# Designing a nanobody against a bacterial DUF2283 domain-containing protein

Our target is a bacterial DUF2283 domain-containing protein: MNVRYDKEGDILYILSSEGPVKDTVEVGEDVFLEIGENNEIVGIEIWQARKNVFIELIRYIEDIKNSVEHKIAG

Our starting nanobody, numbered sequentially along the chain, is: QVQLVESGGGLVQTGDSLRLSCAASGRTSGINKMGWFRQAPGKERELVAAIIISTGKTYYADFAKGRFTISRDNAKNMLYLRMSSLKPEDTAVYYCAAETGGGFITSADDYSYWGQGTQVTVSS

Backbone model:
Amino acid sequence: MNVRYDKEGDILYILSSEGPVKDTVEVGEDVFLEIGENNEIVGIEIWQARKNVFIELIRYIEDIKNSVEHKIAG
Amino acid sequence: QVQLVESGGGLVQTGDSLRLSCAASGRTSGINKMGWFRQAPGKERELVAAIIISTGKTYYADFAKGRFTISRDNAKNMLYLRMSSLKPEDTAVYYCAAETGGGFITSADDYSYWGQGTQVTVSS
């Protein structure tokens, strides 16, 4: 599974497999799922990645940091 | 197995409008995304606009927003780019591209099928 990021377009792409795309489905605002002929996920394209991914990732990292600090202090 | 032929390029003046067309033929039913790219001399190809075929969602490069419109006529297998308020920096060869597999809508490397290009020259 490969993750690629286009800085100029602010698009994150998560490639699961190569192959024909049977259908592309918008599963959320700016989130597109590419479905292969065997109903496998070929890829996920996320537009506006700074807004849609990186903010949530920062929150997740903060949660991990808080959990680690609690564990160490305790 | 997909052939793309662009047309509609030419010499225009600053402020003019121009419509580019791309005729797709061959095994077009598998196309999941199409786009327009441009290449000025000495520069890399860059995205202008793209469309996801199944959803109709469009993506525009920042320089194209508000000035260019991508559209598609599915019945005719035609892709269009209407360009308005043209500037000298829009001078480039414009390419139609299509893809049947996965990848970035914005990355030229992720498109397998390309036309031969049509020249747009905008004089000052």

Nothing here is measured in an assay: every structure and every effect on binding is a model's prediction.

## 1. N32H

Predicted binding after N32H is worse than that of the parent, our term for the best design so far. The binder's Asn32, in CDR1, rests against the target's Val21. With histidine there, the mutant has no reliable pose, so we cannot trace the cause.

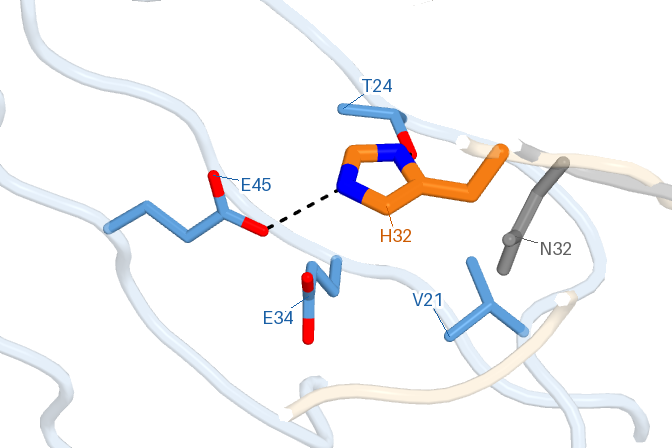
N32H near target Val21, Thr24 and Glu34, with the old side chain gray, the new one orange and target residues blue. The close-ups each come from a single predicted structure, whose polar contacts are dashed; a bond that most other predictions lack is treated as absent in the text.

## 2. T55F

Relative to the parent, T55F seems to disfavor complex formation in the model. Thr55, in CDR2, only grazes the target's Thr24, Glu26 and Phe32. The mutant's placement is uncertain, but an aromatic ring may be too large for this spot.

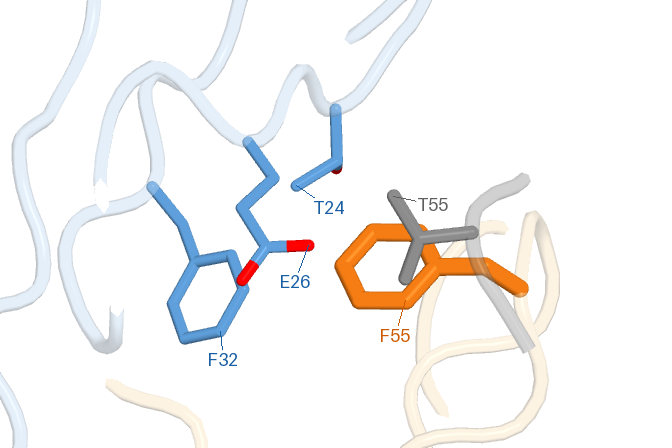
T55F beside target Thr24, Glu26 and Phe32.

## 3. I52H/G101P/G103K/T106L

Incorporating I52H/G101P/G103K/T106L is predicted to reduce affinity. In the parent, Ile52 sits against the target's Thr24, Phe32 and Trp47. In CDR3, the Gly103 backbone hydrogen-bonds to target Tyr13 and Glu34, and Thr106 to target Asp6. The mutant disturbs both loops and has no dependable pose, so we cannot single out a replacement.

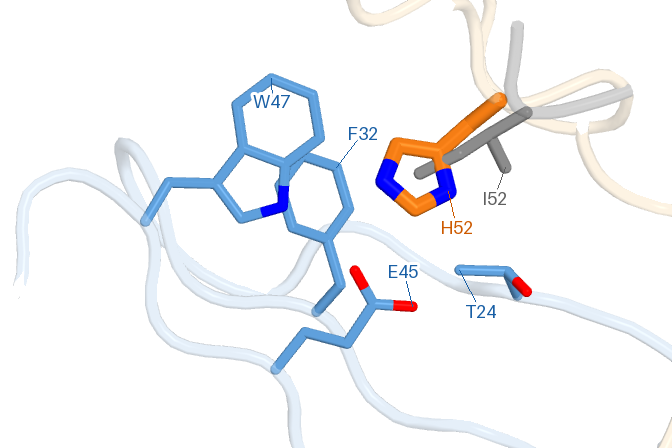
I52H among target Thr24, Phe32, Glu45 and Trp47.

## 4. D110E

After D110E, computed binding is worse than the parent's. Asp110, in CDR3, forms a salt bridge with the target's Arg4. Glutamate keeps the charge and adds length, but without a trustworthy pose the loss goes unexplained.

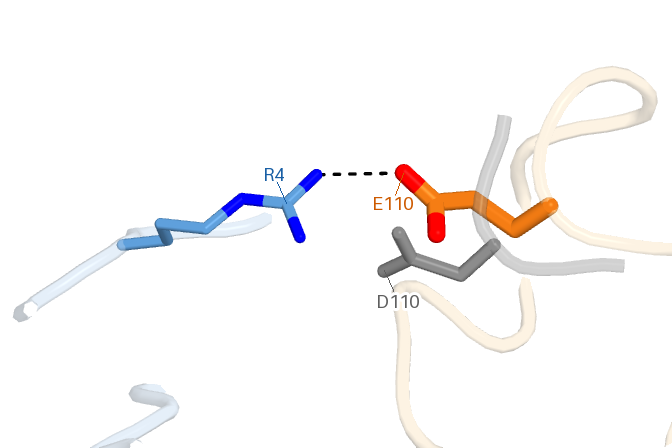
D110E beside target Arg4.

## 5. G101T/G103F/F104I/T106D

Against the parent, G101T/G103F/F104I/T106D is predicted to disfavor the complex. The binder's Phe104 normally lies across a target strand surface that includes Arg4, Asp6, Ile11 and Tyr13. The mutant cannot be placed reliably. Crowding at binder position 103, or repulsion between the new Asp106 and target Asp6, could contribute.

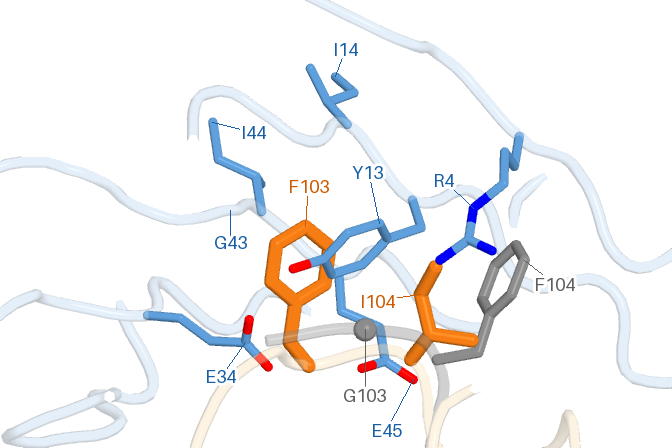
F104I/G103F laid onto the parent's pose, near target Arg4, Tyr13, Glu34 and Glu45.

## 6. F104M

Incorporating F104M is expected to boost affinity greatly. Like the phenylalanine, the binder's Met104 lies against target Arg4, Asp6, Ile11 and Tyr13, though it gives up Tyr5 and Leu12. So extra contact is not the explanation. Perhaps a flexible hydrophobic chain settles more comfortably here. This mutant becomes the parent.

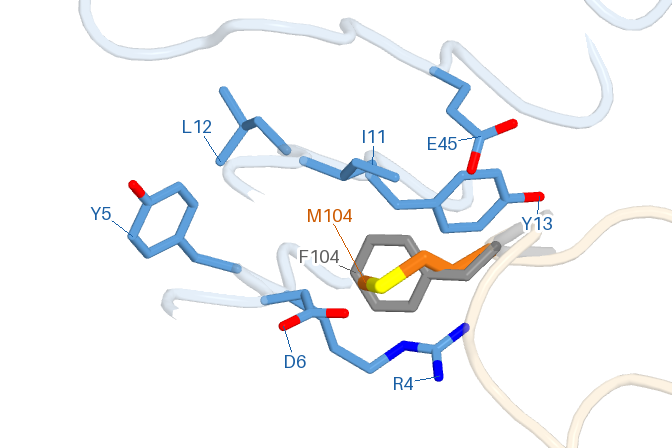
F104M with target Arg4, Asp6, Ile11 and Tyr13.

## 7. I105N

With I105N, predicted binding is far worse than the parent's. The binder's Ile105 makes a backbone hydrogen bond to target Glu45 and leans on Glu45 and Trp47. No convincing pose emerges for asparagine, which is similar in size but polar. We can infer that hydrophobic cover for the tryptophan matters.

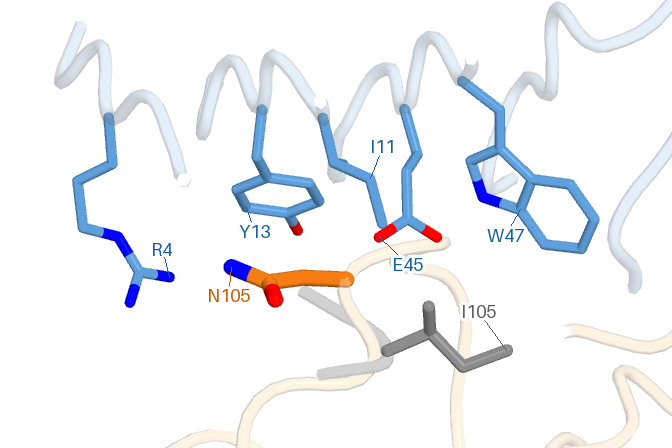
I105N laid onto the parent's pose, near target Tyr13, Glu45 and Trp47.

## 8. G30S

In the model, G30S seems to leave complex formation essentially unaffected. Either residue, here in CDR1, only brushes the target's Val21. The binder's Asn32 gains a hydrogen bond to target Thr24, without evident benefit, and we keep the parent.

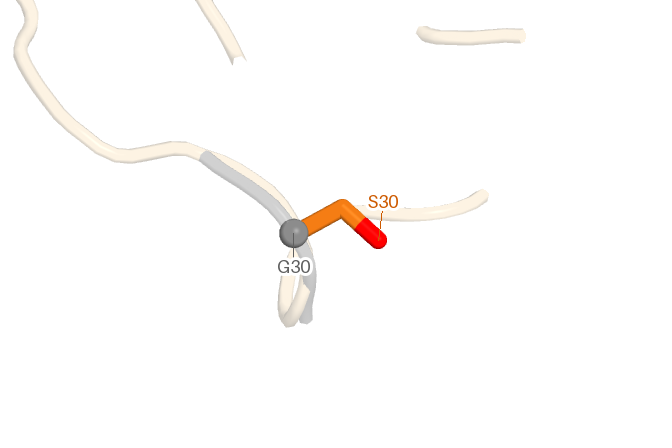
G30S, with no target residue close enough to draw.

## 9. T55Y/Y59M/G102V/G103H

Introducing T55Y/Y59M/G102V/G103H is predicted to reduce affinity sharply. The parent's Tyr59 hydrogen-bonds to the backbone of target Gly9 and rests on Ile11 and Trp47. Methionine lacks that hydroxyl, while both CDR3 glycines acquire bulk. Either could matter, but the pose is too uncertain to say.

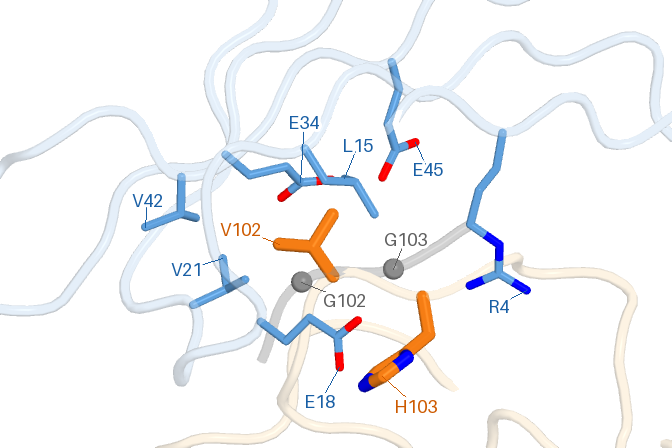
G102V/G103H near target Leu15, Val21, Glu34 and Val42.

## 10. N32Y/T58Q/S107W/D110E

Modelled binding after N32Y/T58Q/S107W/D110E is worse than the parent's. The binder's Tyr32 gains a hydrogen bond to target Glu34, Trp107 gains one to target Asp6, and Glu110 keeps the bridge to target Arg4. But the binder's Lys33 loses its salt bridge to Glu34, which may outweigh the additions.

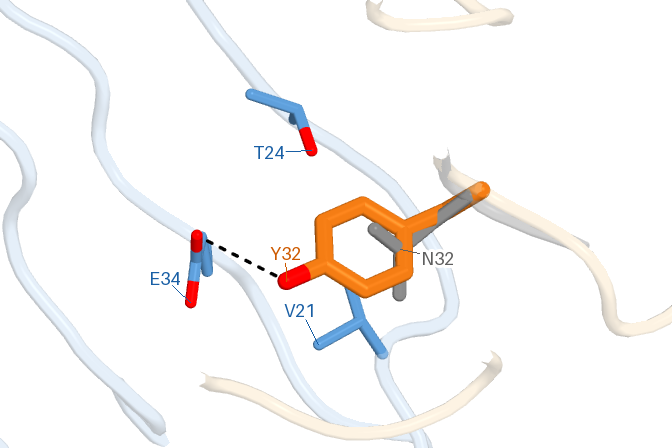
N32Y beside target Val21, Thr24 and Glu34.

## 11. N32H/T55V/T58A/G101A

Relative to the parent, N32H/T55V/T58A/G101A seems to favor the complex in the model. Where threonine made glancing contact, the binder's Val55 nestles against target Thr24, Val25 and Phe32. Nearby, binder Ser54 gains a hydrogen bond to target Asp23. The other replacements change little locally.

Valine offers threonine's shape with a nonpolar surface, a plausible advantage, though we have not isolated it. Notice that N32H was unfavorable alone, so context matters. We carry all four forward.

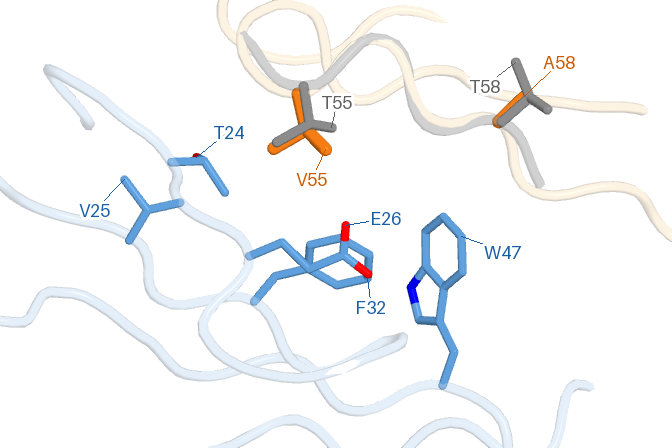
T55V/T58A near target Thr24, Val25, Phe32 and Trp47.

## 12. I52L/S54T/G102D/T106R

Incorporating I52L/S54T/G102D/T106R is expected to reduce affinity greatly. The binder's Arg106 forms salt bridges with target Asp6 and Glu8, and Asp102 bonds to the backbone of target Ser16 and Ser17. Yet Leu52 leaves target Thr24, and binder residues 54, 59 and 103 lose their hydrogen bonds. The new polar contacts apparently come at the expense of the existing fit.

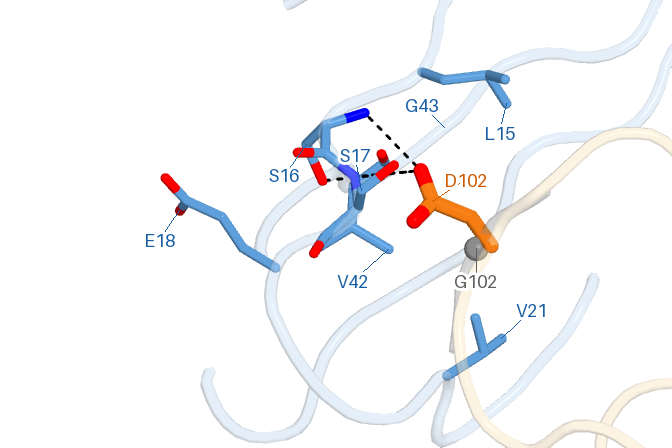
G102D near target Leu15, Ser16, Ser17 and Val42.

## 13. I52M/K57R/G102A/G103A

After I52M/K57R/G102A/G103A, computed binding is worse than the parent's. The binder's Lys57 bridges target Glu26 and Asp30, whereas arginine keeps only Asp30. Met52 loses target Thr24, and Ala103 lacks glycine's backbone bond to target Tyr13. Binder Ser54 and Tyr59 also lose hydrogen bonds, so the cost may be spread widely.

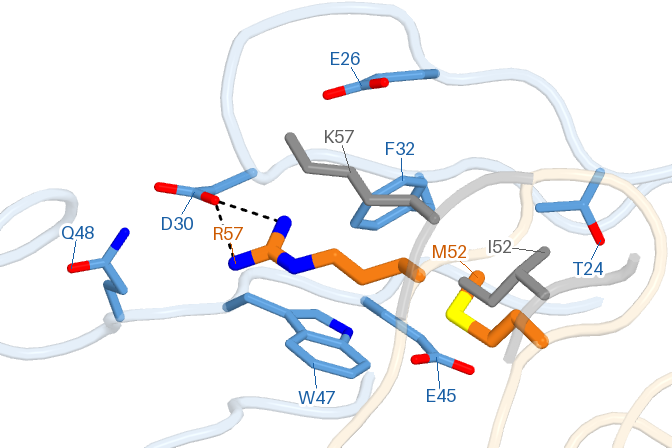
K57R/I52M near target Thr24, Glu26, Asp30, Phe32 and Trp47.

## 14. G30S/E99M/G102A/S112G

Compared with the parent, G30S/E99M/G102A/S112G is predicted to favor complex formation. The binder's Gly102 had only faint contacts, but Ala102 touches target Val42 and makes a backbone-to-backbone hydrogen bond with target Gly19. This time the binder keeps Gly103.

Ser30 still only skims the target, and binder positions 99 and 112 make no lasting contact. Ala102 is the visible candidate, although removing Glu99's charge could also help against an acidic target. This mutant becomes the parent.

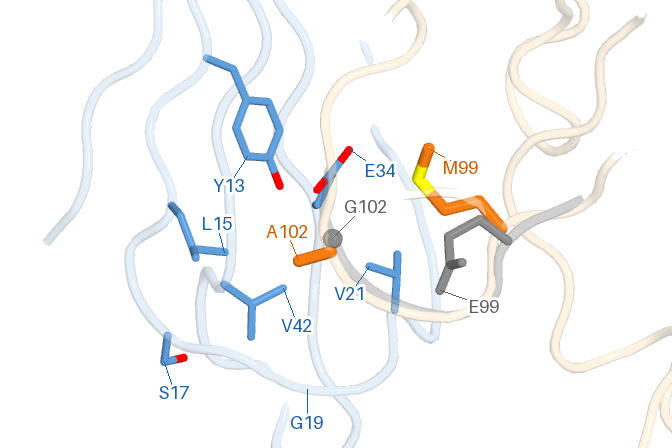
G102A/E99M near target Gly19, Val21, Glu34 and Val42.

## 15. K33R/K57R/G103N/I105L

Introducing K33R/K57R/G103N/I105L is predicted to reduce affinity steeply. Both arginines preserve the lysines' salt bridges. In CDR3, however, Asn103 bonds to target Arg4 instead of Tyr13, and Leu105 moves its backbone bond from target Glu45 to Tyr13. Binder Met104 also leaves target Ile11. Together, these changes suggest a displaced loop.

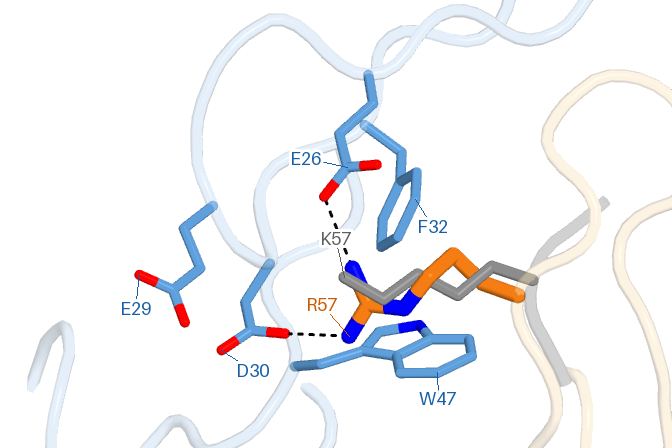
K57R beside target Glu26, Asp30, Phe32 and Trp47.

## 16. S30F/T100D/G103E/M104S

With S30F/T100D/G103E/M104S, predicted binding is far worse than the parent's. The binder's Asp100 keeps the backbone bond to target Val21, but Glu103 loses the one to target Tyr13. Ser104 touches only Tyr13, abandoning target Asp6 and Ile11. Lost hydrophobic cover and added negative charge are both plausible causes.

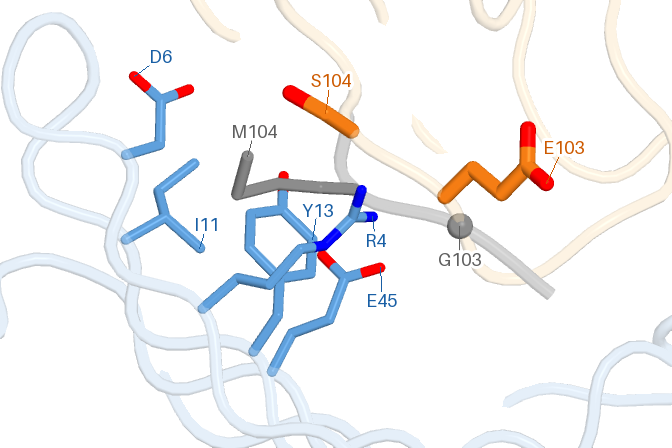
M104S/G103E near target Arg4, Asp6, Ile11, Tyr13 and Glu45.

## 17. H32N/A101E/M104F/T106I

In the model, H32N/A101E/M104F/T106I seems to leave complex formation about as favorable as in the parent. The binder's Asn32 bonds to target Thr24 and Glu34, Glu101 bonds to target Gly19, and Phe104 reaches target Arg4. Meanwhile, Ile106 cannot hydrogen-bond to target Asp6, and binder Ile105 leaves target Trp47. Gains may offset losses, so methionine's earlier advantage could be masked or depend on context. We keep the parent.

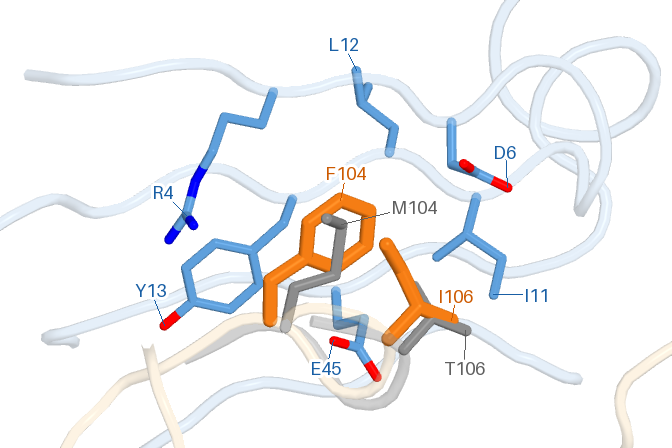
M104F/T106I near target Arg4, Asp6, Ile11 and Tyr13.

## 18. A102F

Incorporating A102F is expected to reduce affinity greatly. The ring spreads over target residues including Tyr13, Leu15, Glu34 and Val42, but the backbone bond to Gly19 disappears. Binder Lys33, Lys57 and Tyr59 lose their links to target Glu34, Glu26 and Gly9, respectively. The ring seems to wedge in and shift the rest of the interface.

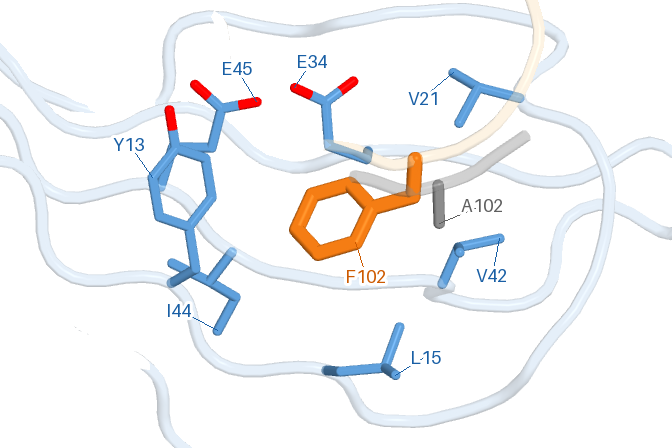
A102F among target Tyr13, Leu15, Glu34 and Val42.

## 19. V55L/Y59E/G103Y/S107G

After V55L/Y59E/G103Y/S107G, modelled binding is far worse than the parent's. The mutant enlarges binder residues 55 and 103, and swaps the ring resting on target Ile11 and Trp47 for a charge. Each could be costly, but no reliable pose lets us separate them.

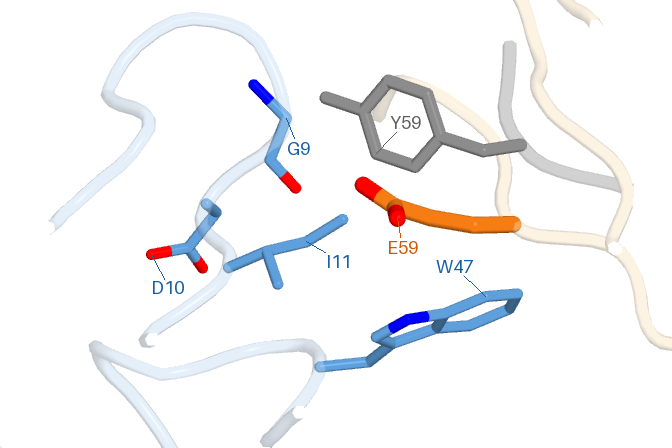
Y59E near target Gly9, Asp10, Ile11 and Trp47.

## What this target wants

The best design is mutant 14, predicted to bind far better than our starting nanobody: QVQLVESGGGLVQTGDSLRLSCAASGRTSSIHKMGWFRQAPGKERELVAAIIISVGKAYYADFAKGRFTISRDNAKNMLYLRMSSLKPEDTAVYYCAAMTAAGMITSADDYGYWGQGTQVTVSS

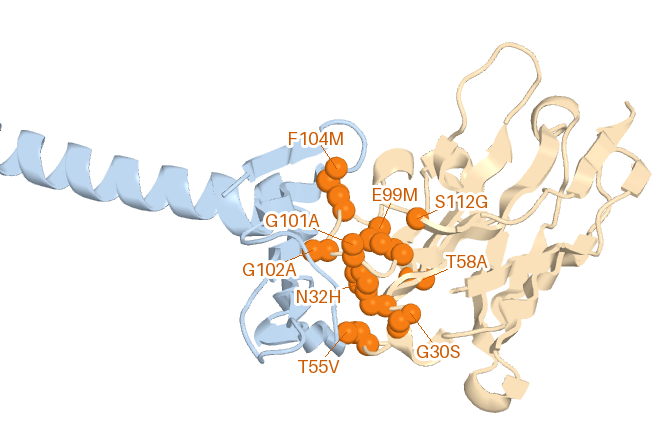
The final complex, with the target pale blue, the binder pale orange and side chains that differ from the start as orange spheres.

The predictions favor well-fitted hydrophobic side chains over the target's strands. In CDR3, Met104 covers target Ile11 and Tyr13 and gives the only gain traced to a single replacement, while Ile105 covers target Trp47. In CDR2, Ile52 and Val55 meet target Thr24 and Phe32, and Tyr59 combines a ring on target Ile11 and Trp47 with a bond to Gly9.

They also favor a CDR3 whose backbone can approach closely: Thr100 bonds to target Val21, Ala102 to target Gly19, and Gly103 to target Tyr13. Around this, the favored design retains its polar partners. Binder Lys33 pairs with target Glu34 and Glu45, Lys57 with target Glu26 and Asp30, and Asp110 with target Arg4. The binder's Ser54 and Thr106 hydrogen-bond to target Thr24 and Asp6, respectively.

On the binder, the models argue against bulk at 55 or 102 and against asparagine at 105. Every mutant that replaces Gly103 also fares worse, though always alongside other replacements. Above all, the predictions favor preserving the existing fit over adding contacts that displace it.